Substitutions in a minibinder against a polyketide cyclase

The target is a polyketide cyclase from Gammaproteobacteria.

Target sequence: MPAFIACSDRVEIDAPQQLVWNILYDVRHYPEWNPFTERVITDFKPGSAVELHVHLPRRGTRLQREFITLLKPPTQMEWGMHMISEHWLKARRLQTIDIISPERCCYHTEDHITGLLAPLVRWLFRQPMIDGFNAMAYALKQKAEADYRRISQRDNAKAYS

Starting binder, 94 residues: GHAAAVRRALRAVLSVFRRLAARSGDEDAEEAARFFEEVIEYLSSSSASSKSRRDFRELFRFLASMFSDDREDFREFYRAFSDDDDFFYFFLEN

A model of the two together, with the target as the first chain:
Amino acid sequence: MPAFIACSDRVEIDAPQQLVWNILYDVRHYPEWNPFTERVITDFKPGSAVELHVHLPRRGTRLQREFITLLKPPTQMEWGMHMISEHWLKARRLQTIDIISPERCCYHTEDHITGLLAPLVRWLFRQPMIDGFNAMAYALKQKAEADYRRISQRDNAKAYS
Amino acid sequence: GHAAAVRRALRAVLSVFRRLAARSGDEDAEEAARFFEEVIEYLSSSSASSKSRRDFRELFRFLASMFSDDREDFREFYRAFSDDDDFFYFFLEN
């Protein structure tokens, strides 16, 4: 069975794991910061639908319907789909936040593509997917670090007032 | 009928993939063409017309979504389908 993985860089974020998780989980605000996934509609219940509005570099914006396959706060979430049957095409998009310290973590995301159509997806979409995943990962870093600086500055101000 | 038109359309798509692969020398494109031929053979060997039509419609929607941009390779793909009268009847019915 043909298979490939499209994976982002591993991006270190100077913010707590839980803060980064909260940004990922807050899908209602994705249009404000997320250059890859412009919109996500889901209730995050296991097996429930995920409507995705995805911008792939050089391939345009795409509407996709997937399903929640894993939710393990604050570490991992996964959604996926299959076409016709898993034999033809199956995709699992996993997002992972690894803790480094209480104030630092590492994000990466990967899409595991399998099936008879995987070589076609690899040919046309693997690099755009990697580029889109990286755009998201670095935007998430910027958002999380900015939010964390704002929270830390507020907390320090309270401590000295 | 519909099965023959579907097979012709899929082989036209395969022909486009092979031409693109030959121009680029891209190993990913060559592998994609090879496995796409396996998809065509699987659909042909299944022979159940209603299942094959449903599988083809889903495959066609997948292919169309991959080539949704106004690109040269999409125009070749679209020409391969639009010049076939049986292909038009398939889409008019669905």

All structures and binding effects described here are computed predictions, not measurements.

1. The first candidate makes F35W in binder helix 2, where the phenylalanine rests against the target's P2 and P119. Judged against the reference, meaning the best design so far and for now the starting one, the predicted effect on binding is a large reduction. No reliable placement on the target emerges. The indole may be too bulky for the space beside the two prolines.

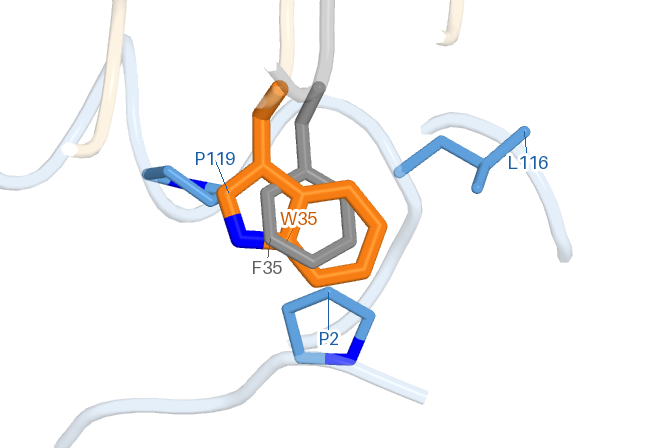
F35W beside target P2, L116 and P119, with the old side chain gray, the new one orange and target residues blue. Only one of the repeated predictions is pictured each time, with dashes for its possible hydrogen bonds; the description keeps to bonds found in a majority of the models.

2. L20V shortens a helix 1 leucine lying against target W123, and F36L replaces a helix 2 ring that only grazes target L117. Modelled with the target, this variant seems a much weaker binder than the reference. Its position in the complex is uncertain, and this pair alone cannot tell us which substitution is responsible.

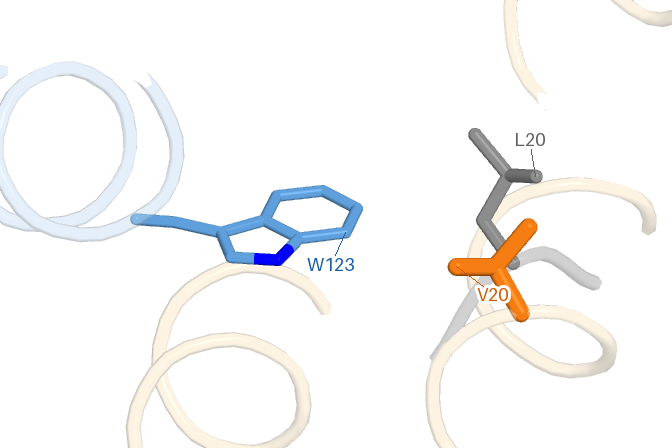
L20V beside target W123.

3. F35I puts an aliphatic side chain in place of the ring touching target P2 and P119. The mutant should bind far less avidly than the reference, and it finds no convincing docked position. Hydrophobicity is evidently not enough here. Isoleucine branches close to the backbone, which may crowd the target or strain the helix.

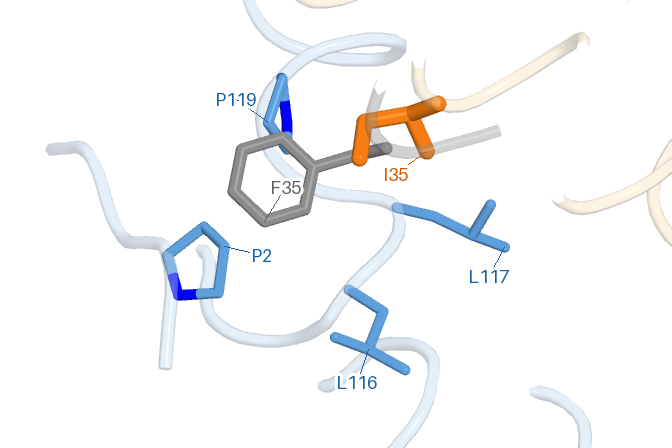
F35I with target P2, L116, L117 and P119.

4. S45A changes a helix 2 serine that has no persistent contact with the target. With it in place, predicted binding is about the same as for the reference, which we keep. The alanine also stays off the interface, presumably explaining the indifference, although binder E58 loses its contact with target M83.

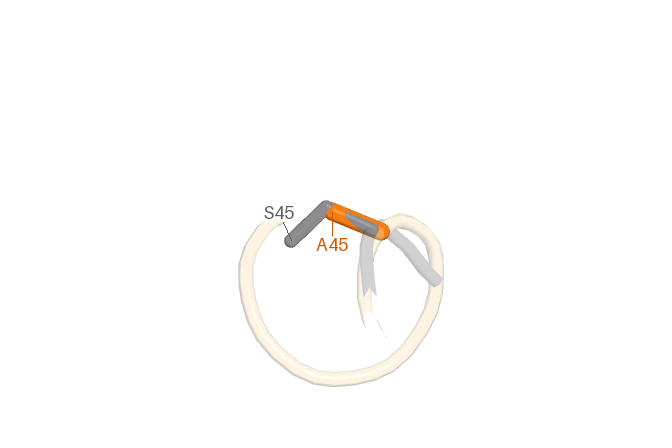
S45A, with no target residue near enough to draw.

5. D28E lengthens a helix 2 aspartate that lies against target R122 and W123 and forms a salt bridge with the arginine. Predicted binding worsens sharply relative to the reference, leaving no trustworthy complex to inspect. Since the charge is conserved, I suspect the longer side chain fits poorly near the start of this helix.

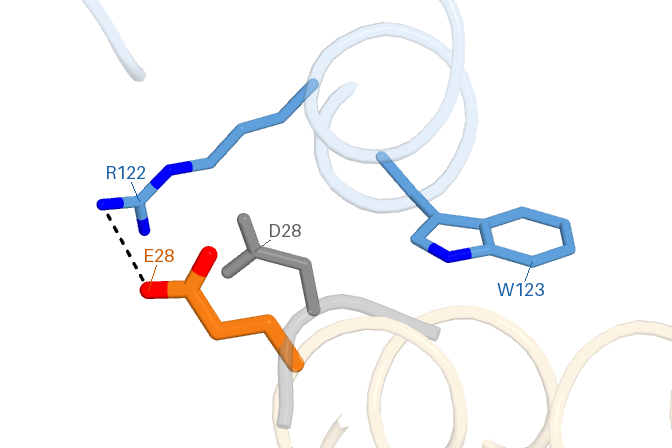
D28E with target R122 and W123.

6. This candidate combines F17L in helix 1 with M66L in helix 3. F17 touches target L120 and W123, while M66 touches L120, L124 and F125 on the same target helix. Together they have a neutral influence on predicted binding, so the reference stays. L17 keeps W123 but loses L120. L66 keeps all three partners and adds a backbone hydrogen bond to target R62, and binder Y42 gains packing and a hydrogen bond with target H87. Leucine probably preserves enough nonpolar surface at both sites, though a gain could be masking a loss.

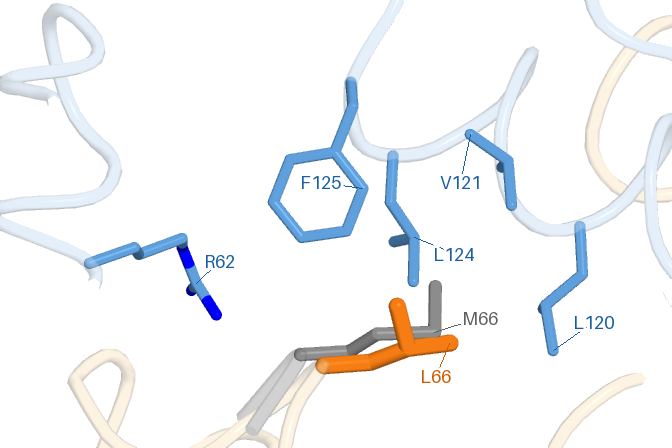
M66L with target R62, L120, V121, L124 and F125.

7. D28S and F35S remove, respectively, the aspartate touching target R122 and W123 and the ring against target P2 and P119. Their computed effect on binding is neutral, and the reference is unchanged. S28 only brushes target P119 and W123, with no salt bridge, while S35 retains P119. Neither the salt bridge nor the ring seems essential, so the earlier losses at these positions more likely reflect what was introduced than what was removed.

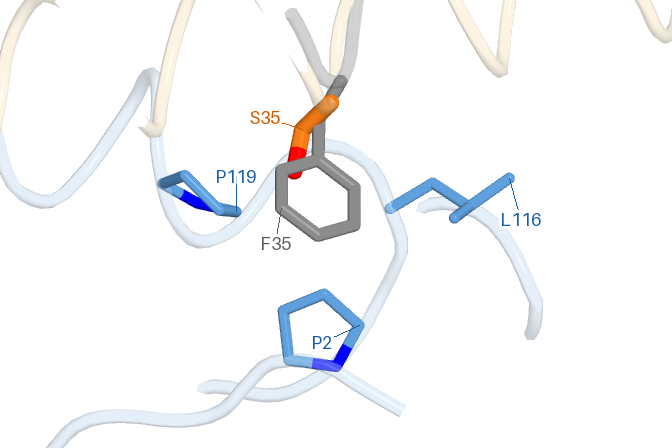
F35S with target P2, L116 and P119.

8. F35E and E38F exchange a ring and an acid about one turn apart on helix 2. F35 touches target P2 and P119, whereas E38 has only a glancing contact with target L116. The modelled variant appears a far weaker binder than the reference and has no dependable binding geometry. A carboxylate against prolines could be costly, as could a new ring beside L116, but we cannot separate the two.

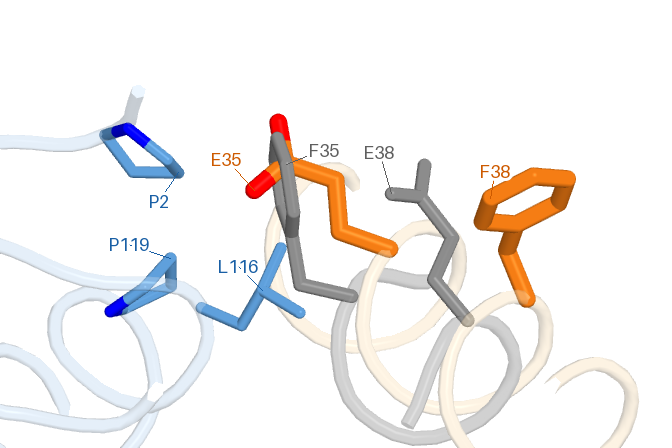
F35E and E38F laid onto the reference pose, with target P2, L116 and P119.

9. Here F36L is made alone, replacing the ring at the edge of target L117. The mutant should bind much less avidly than the reference, and it cannot be placed with confidence. This substitution would therefore suffice to explain candidate 2, leaving L20V unresolved. So slight a contact hardly explains the loss; perhaps F36 supports the binder's own helix packing.

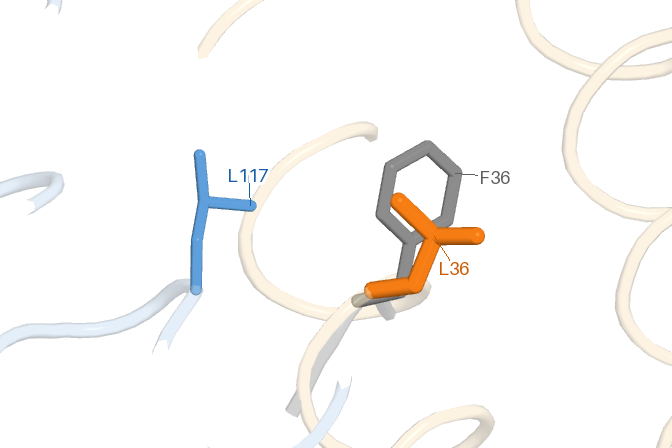
F36L beside target L117.

10. A29G and V39A trim two helix 2 residues, the first touching target W123 and the second target W88. With both in place, predicted binding is stronger than for the reference, and this candidate becomes the new reference. G29 is scarcely in contact with W123, but binder A21 now packs against that ring and binder D26 hydrogen-bonds to it. A39 keeps W88 and adds target L116, and binder F36 settles against target L117. Binder D28 and L59 lose their packing with target R122 and L117, respectively. Smaller side chains may let helix 2 seat more closely, although neither substitution can be credited alone.

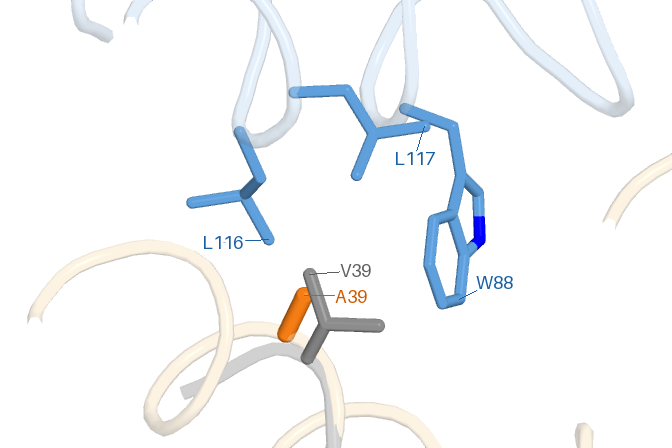
V39A with target W88, L116 and L117.

11. On this background, F17T replaces the helix 1 ring against target L120 and W123 with a small polar residue. The predicted effect on binding, against the new reference, is a large reduction, and no credible docking remains. Leucine was tolerated here alongside M66L, so the need is probably for a sizeable hydrophobe, aromatic or not. Threonine is also a poorer helix former.

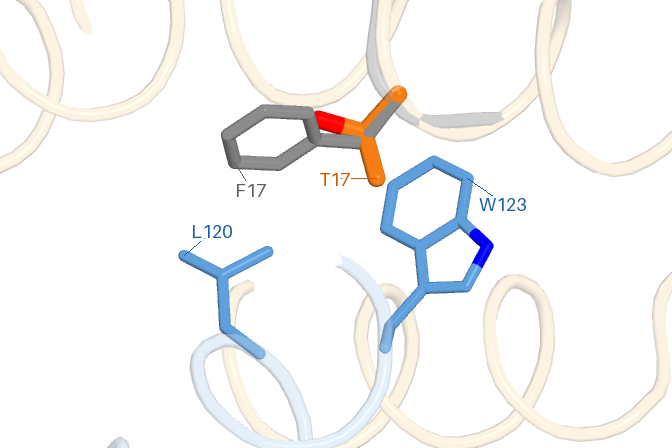
F17T with target L120 and W123.

12. A32F enlarges a helix 2 alanine nestled among target P119, L120 and W123. In the modelled complex, the variant looks a much weaker binder than the reference. F32 touches the same three residues and binder D26 gains packing against W123, but farther along the helix F36, E38 and A39 lose target L117, L116 and W88, respectively. The ring probably acts as a wedge, lifting helix 2 away.

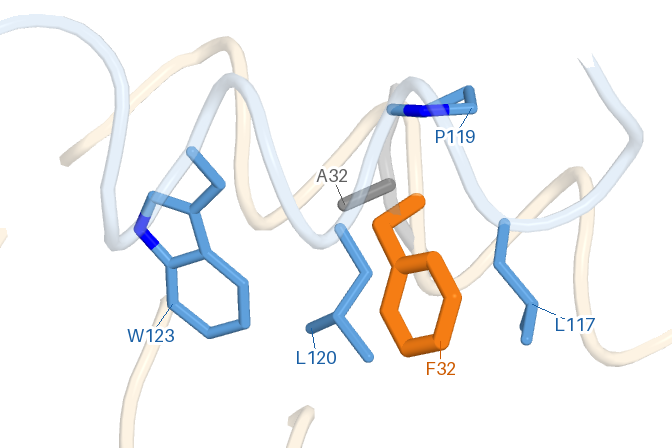
A32F with target L117, P119, L120 and W123.

13. F35S is paired with S65N in helix 3. F35 touches target P2 and P119, and S65 makes a backbone hydrogen bond to target R62. The mutant should bind about as well as the reference, which is retained. S35 keeps P119 and hydrogen-bonds to the backbone of target L116, while N65 preserves the bond to R62, as one might expect of a backbone interaction. Binder L59 regains target L117 and binder S68 bonds to R62, but binder E38 loses L116. These changes appear to balance.

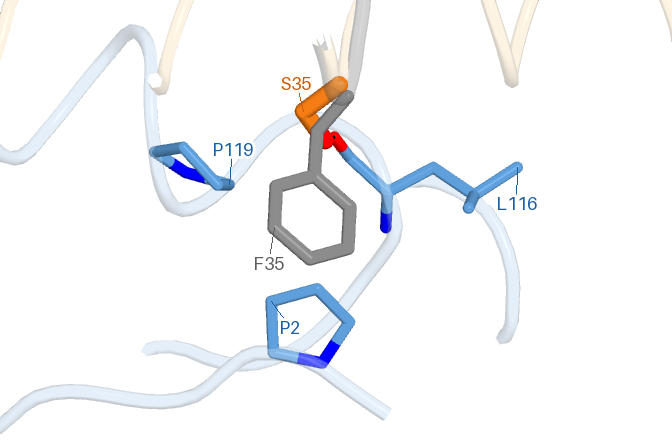
F35S, from the pair with S65N, beside target P2, L116 and P119.

14. A32P puts proline at the helix 2 site surrounded by target P119, L120 and W123. With it in place, predicted binding is far weaker than for the reference. Those three contacts survive, but the binder shifts. Its L20 and D28 lose their packing on W123, and D26 its hydrogen bond, while its F17, S24 and D26 pick up target L124, R59 and R58, respectively. Proline lacks an amide hydrogen and probably distorts the helix, disrupting the enclosure of W123.

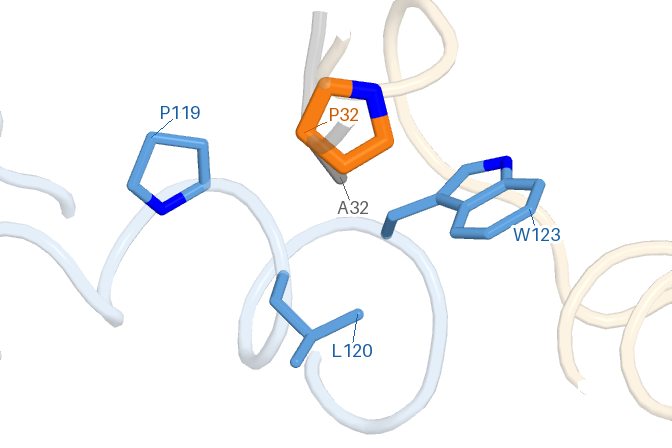
A32P with target P119, L120 and W123.

15. L59M and F62W both alter helix 3, where L59 touches target W88 and F62 sits among target M83, L89, L117 and V121. Predicted binding worsens greatly against the reference, with no well-defined complex. Tryptophan may overfill that hydrophobic pocket, but methionine's different shape and flexibility could contribute too.

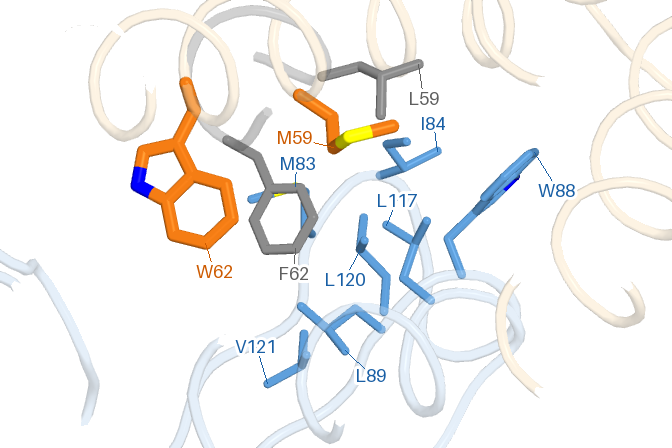
F62W and L59M with target M83, I84, W88, L89, L117, L120 and V121.

16. E38G removes a helix 2 side chain that, in the current reference, leans on target L116. The substitution strongly disfavors binding in the prediction. G38 makes no lasting target contact, and binder Y42, a turn away, loses target H87. The glutamate's methylenes probably provide useful packing, and glycine may also loosen the middle of the helix.

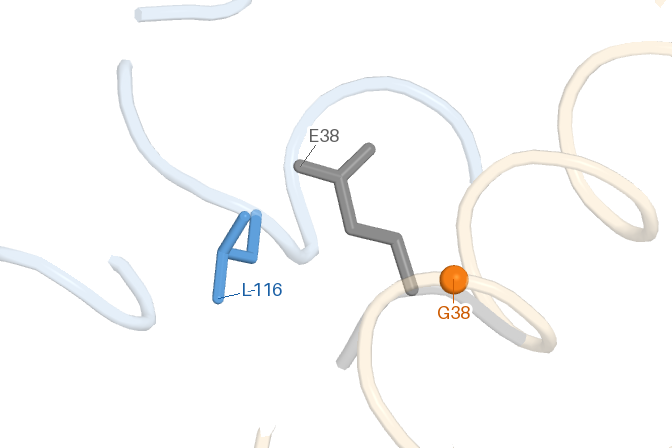
E38G beside target L116.

17. F35S is now made alone, removing the ring against target P2 and P119. Its predicted effect on binding is neutral, and we keep the reference. Serine again touches P119 and hydrogen-bonds to the backbone of target L116, while target L117 exchanges its contact with binder F36 for one with binder L59. The hydrogen bond plausibly compensates for the lost ring, something tryptophan and isoleucine may be too cumbersome to do.

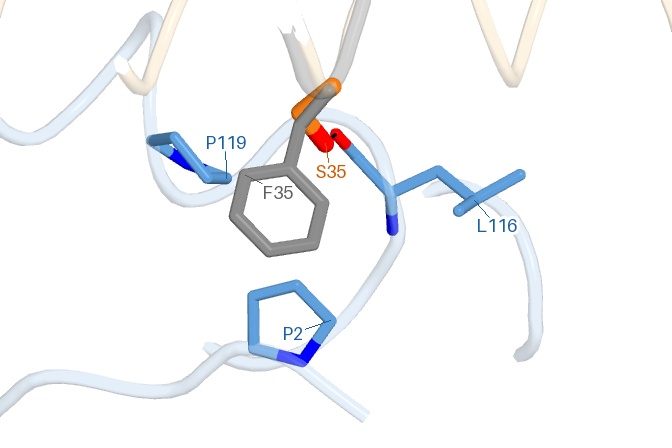
F35S with target P2, L116 and P119.

18. L43E puts an acid in place of a helix 2 leucine lying against target W88. Modelled in the complex, the variant seems a stronger binder than the reference and replaces it. E43 still packs against W88 and now hydrogen-bonds to it, presumably through the indole NH. Binder L10 joins in at W88, binder K51 reaches target I84, and binder S68 bonds to the backbone of target R59. Binder Y42 and D55 lose target W88 and I84, respectively, and binder S65 loses its backbone bond to target R62. Glutamate probably suits this site because its methylenes cover the ring while its carboxylate accepts a hydrogen bond.

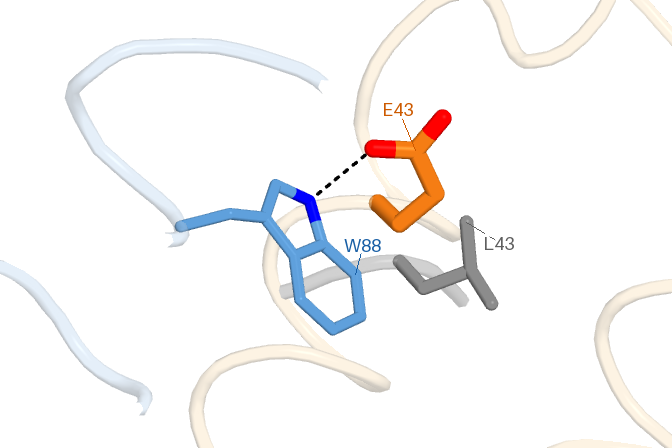
L43E beside target W88.

The best design overall is candidate 18, carrying A29G, V39A and L43E. It is predicted to bind far better than the starting design, with a confidently modelled interface.

Final sequence: GHAAAVRRALRAVLSVFRRLAARSGDEDGEEAARFFEEAIEYESSSSASSKSRRDFRELFRFLASMFSDDREDFREFYRAFSDDDDFFYFFLEN

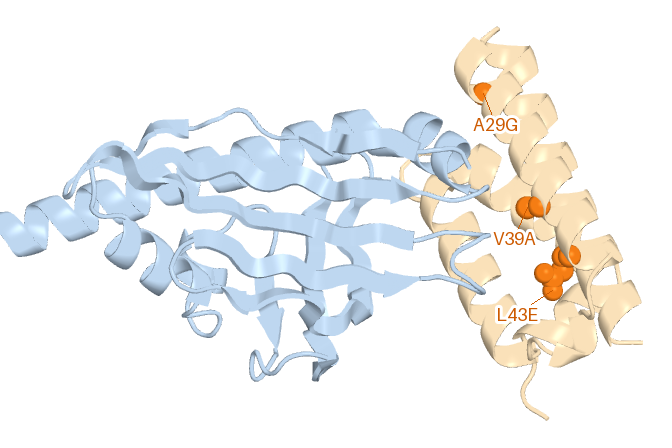
The final complex, with the target pale blue, the binder pale orange and side chains that differ from the start as orange spheres.

The predictions favor a binder that surrounds two target tryptophans and covers the hydrophobic surface between them. Target W123 is enclosed by binder F17, L20, A21, D28 and A32, with a hydrogen bond from D26. Position 17 appears to need a sizeable hydrophobe, and position 32 a small residue compatible with a helix. Target W88 is met by binder L10, F36, A39, E43 and L59. Here the models favor phenylalanine at 36, a side chain that both packs and accepts a hydrogen bond at 43, and alanine at 39, at least together with glycine at 29.

Between these sites, binder F62 and M66 supply nonpolar bulk against target M83, L89, L120, V121, L124 and F125, and binder E38 rests on target L116. Binder position 35 accepts phenylalanine or serine, and the salt bridge to target R122 seems dispensable. The predictions argue against phenylalanine or proline at binder position 32, tryptophan or isoleucine at 35, threonine at 17, glutamate at 28, leucine at 36 and glycine at 38, as well as the pairs F35E with E38F and L59M with F62W. Along helix 2, close fit is favored over added bulk.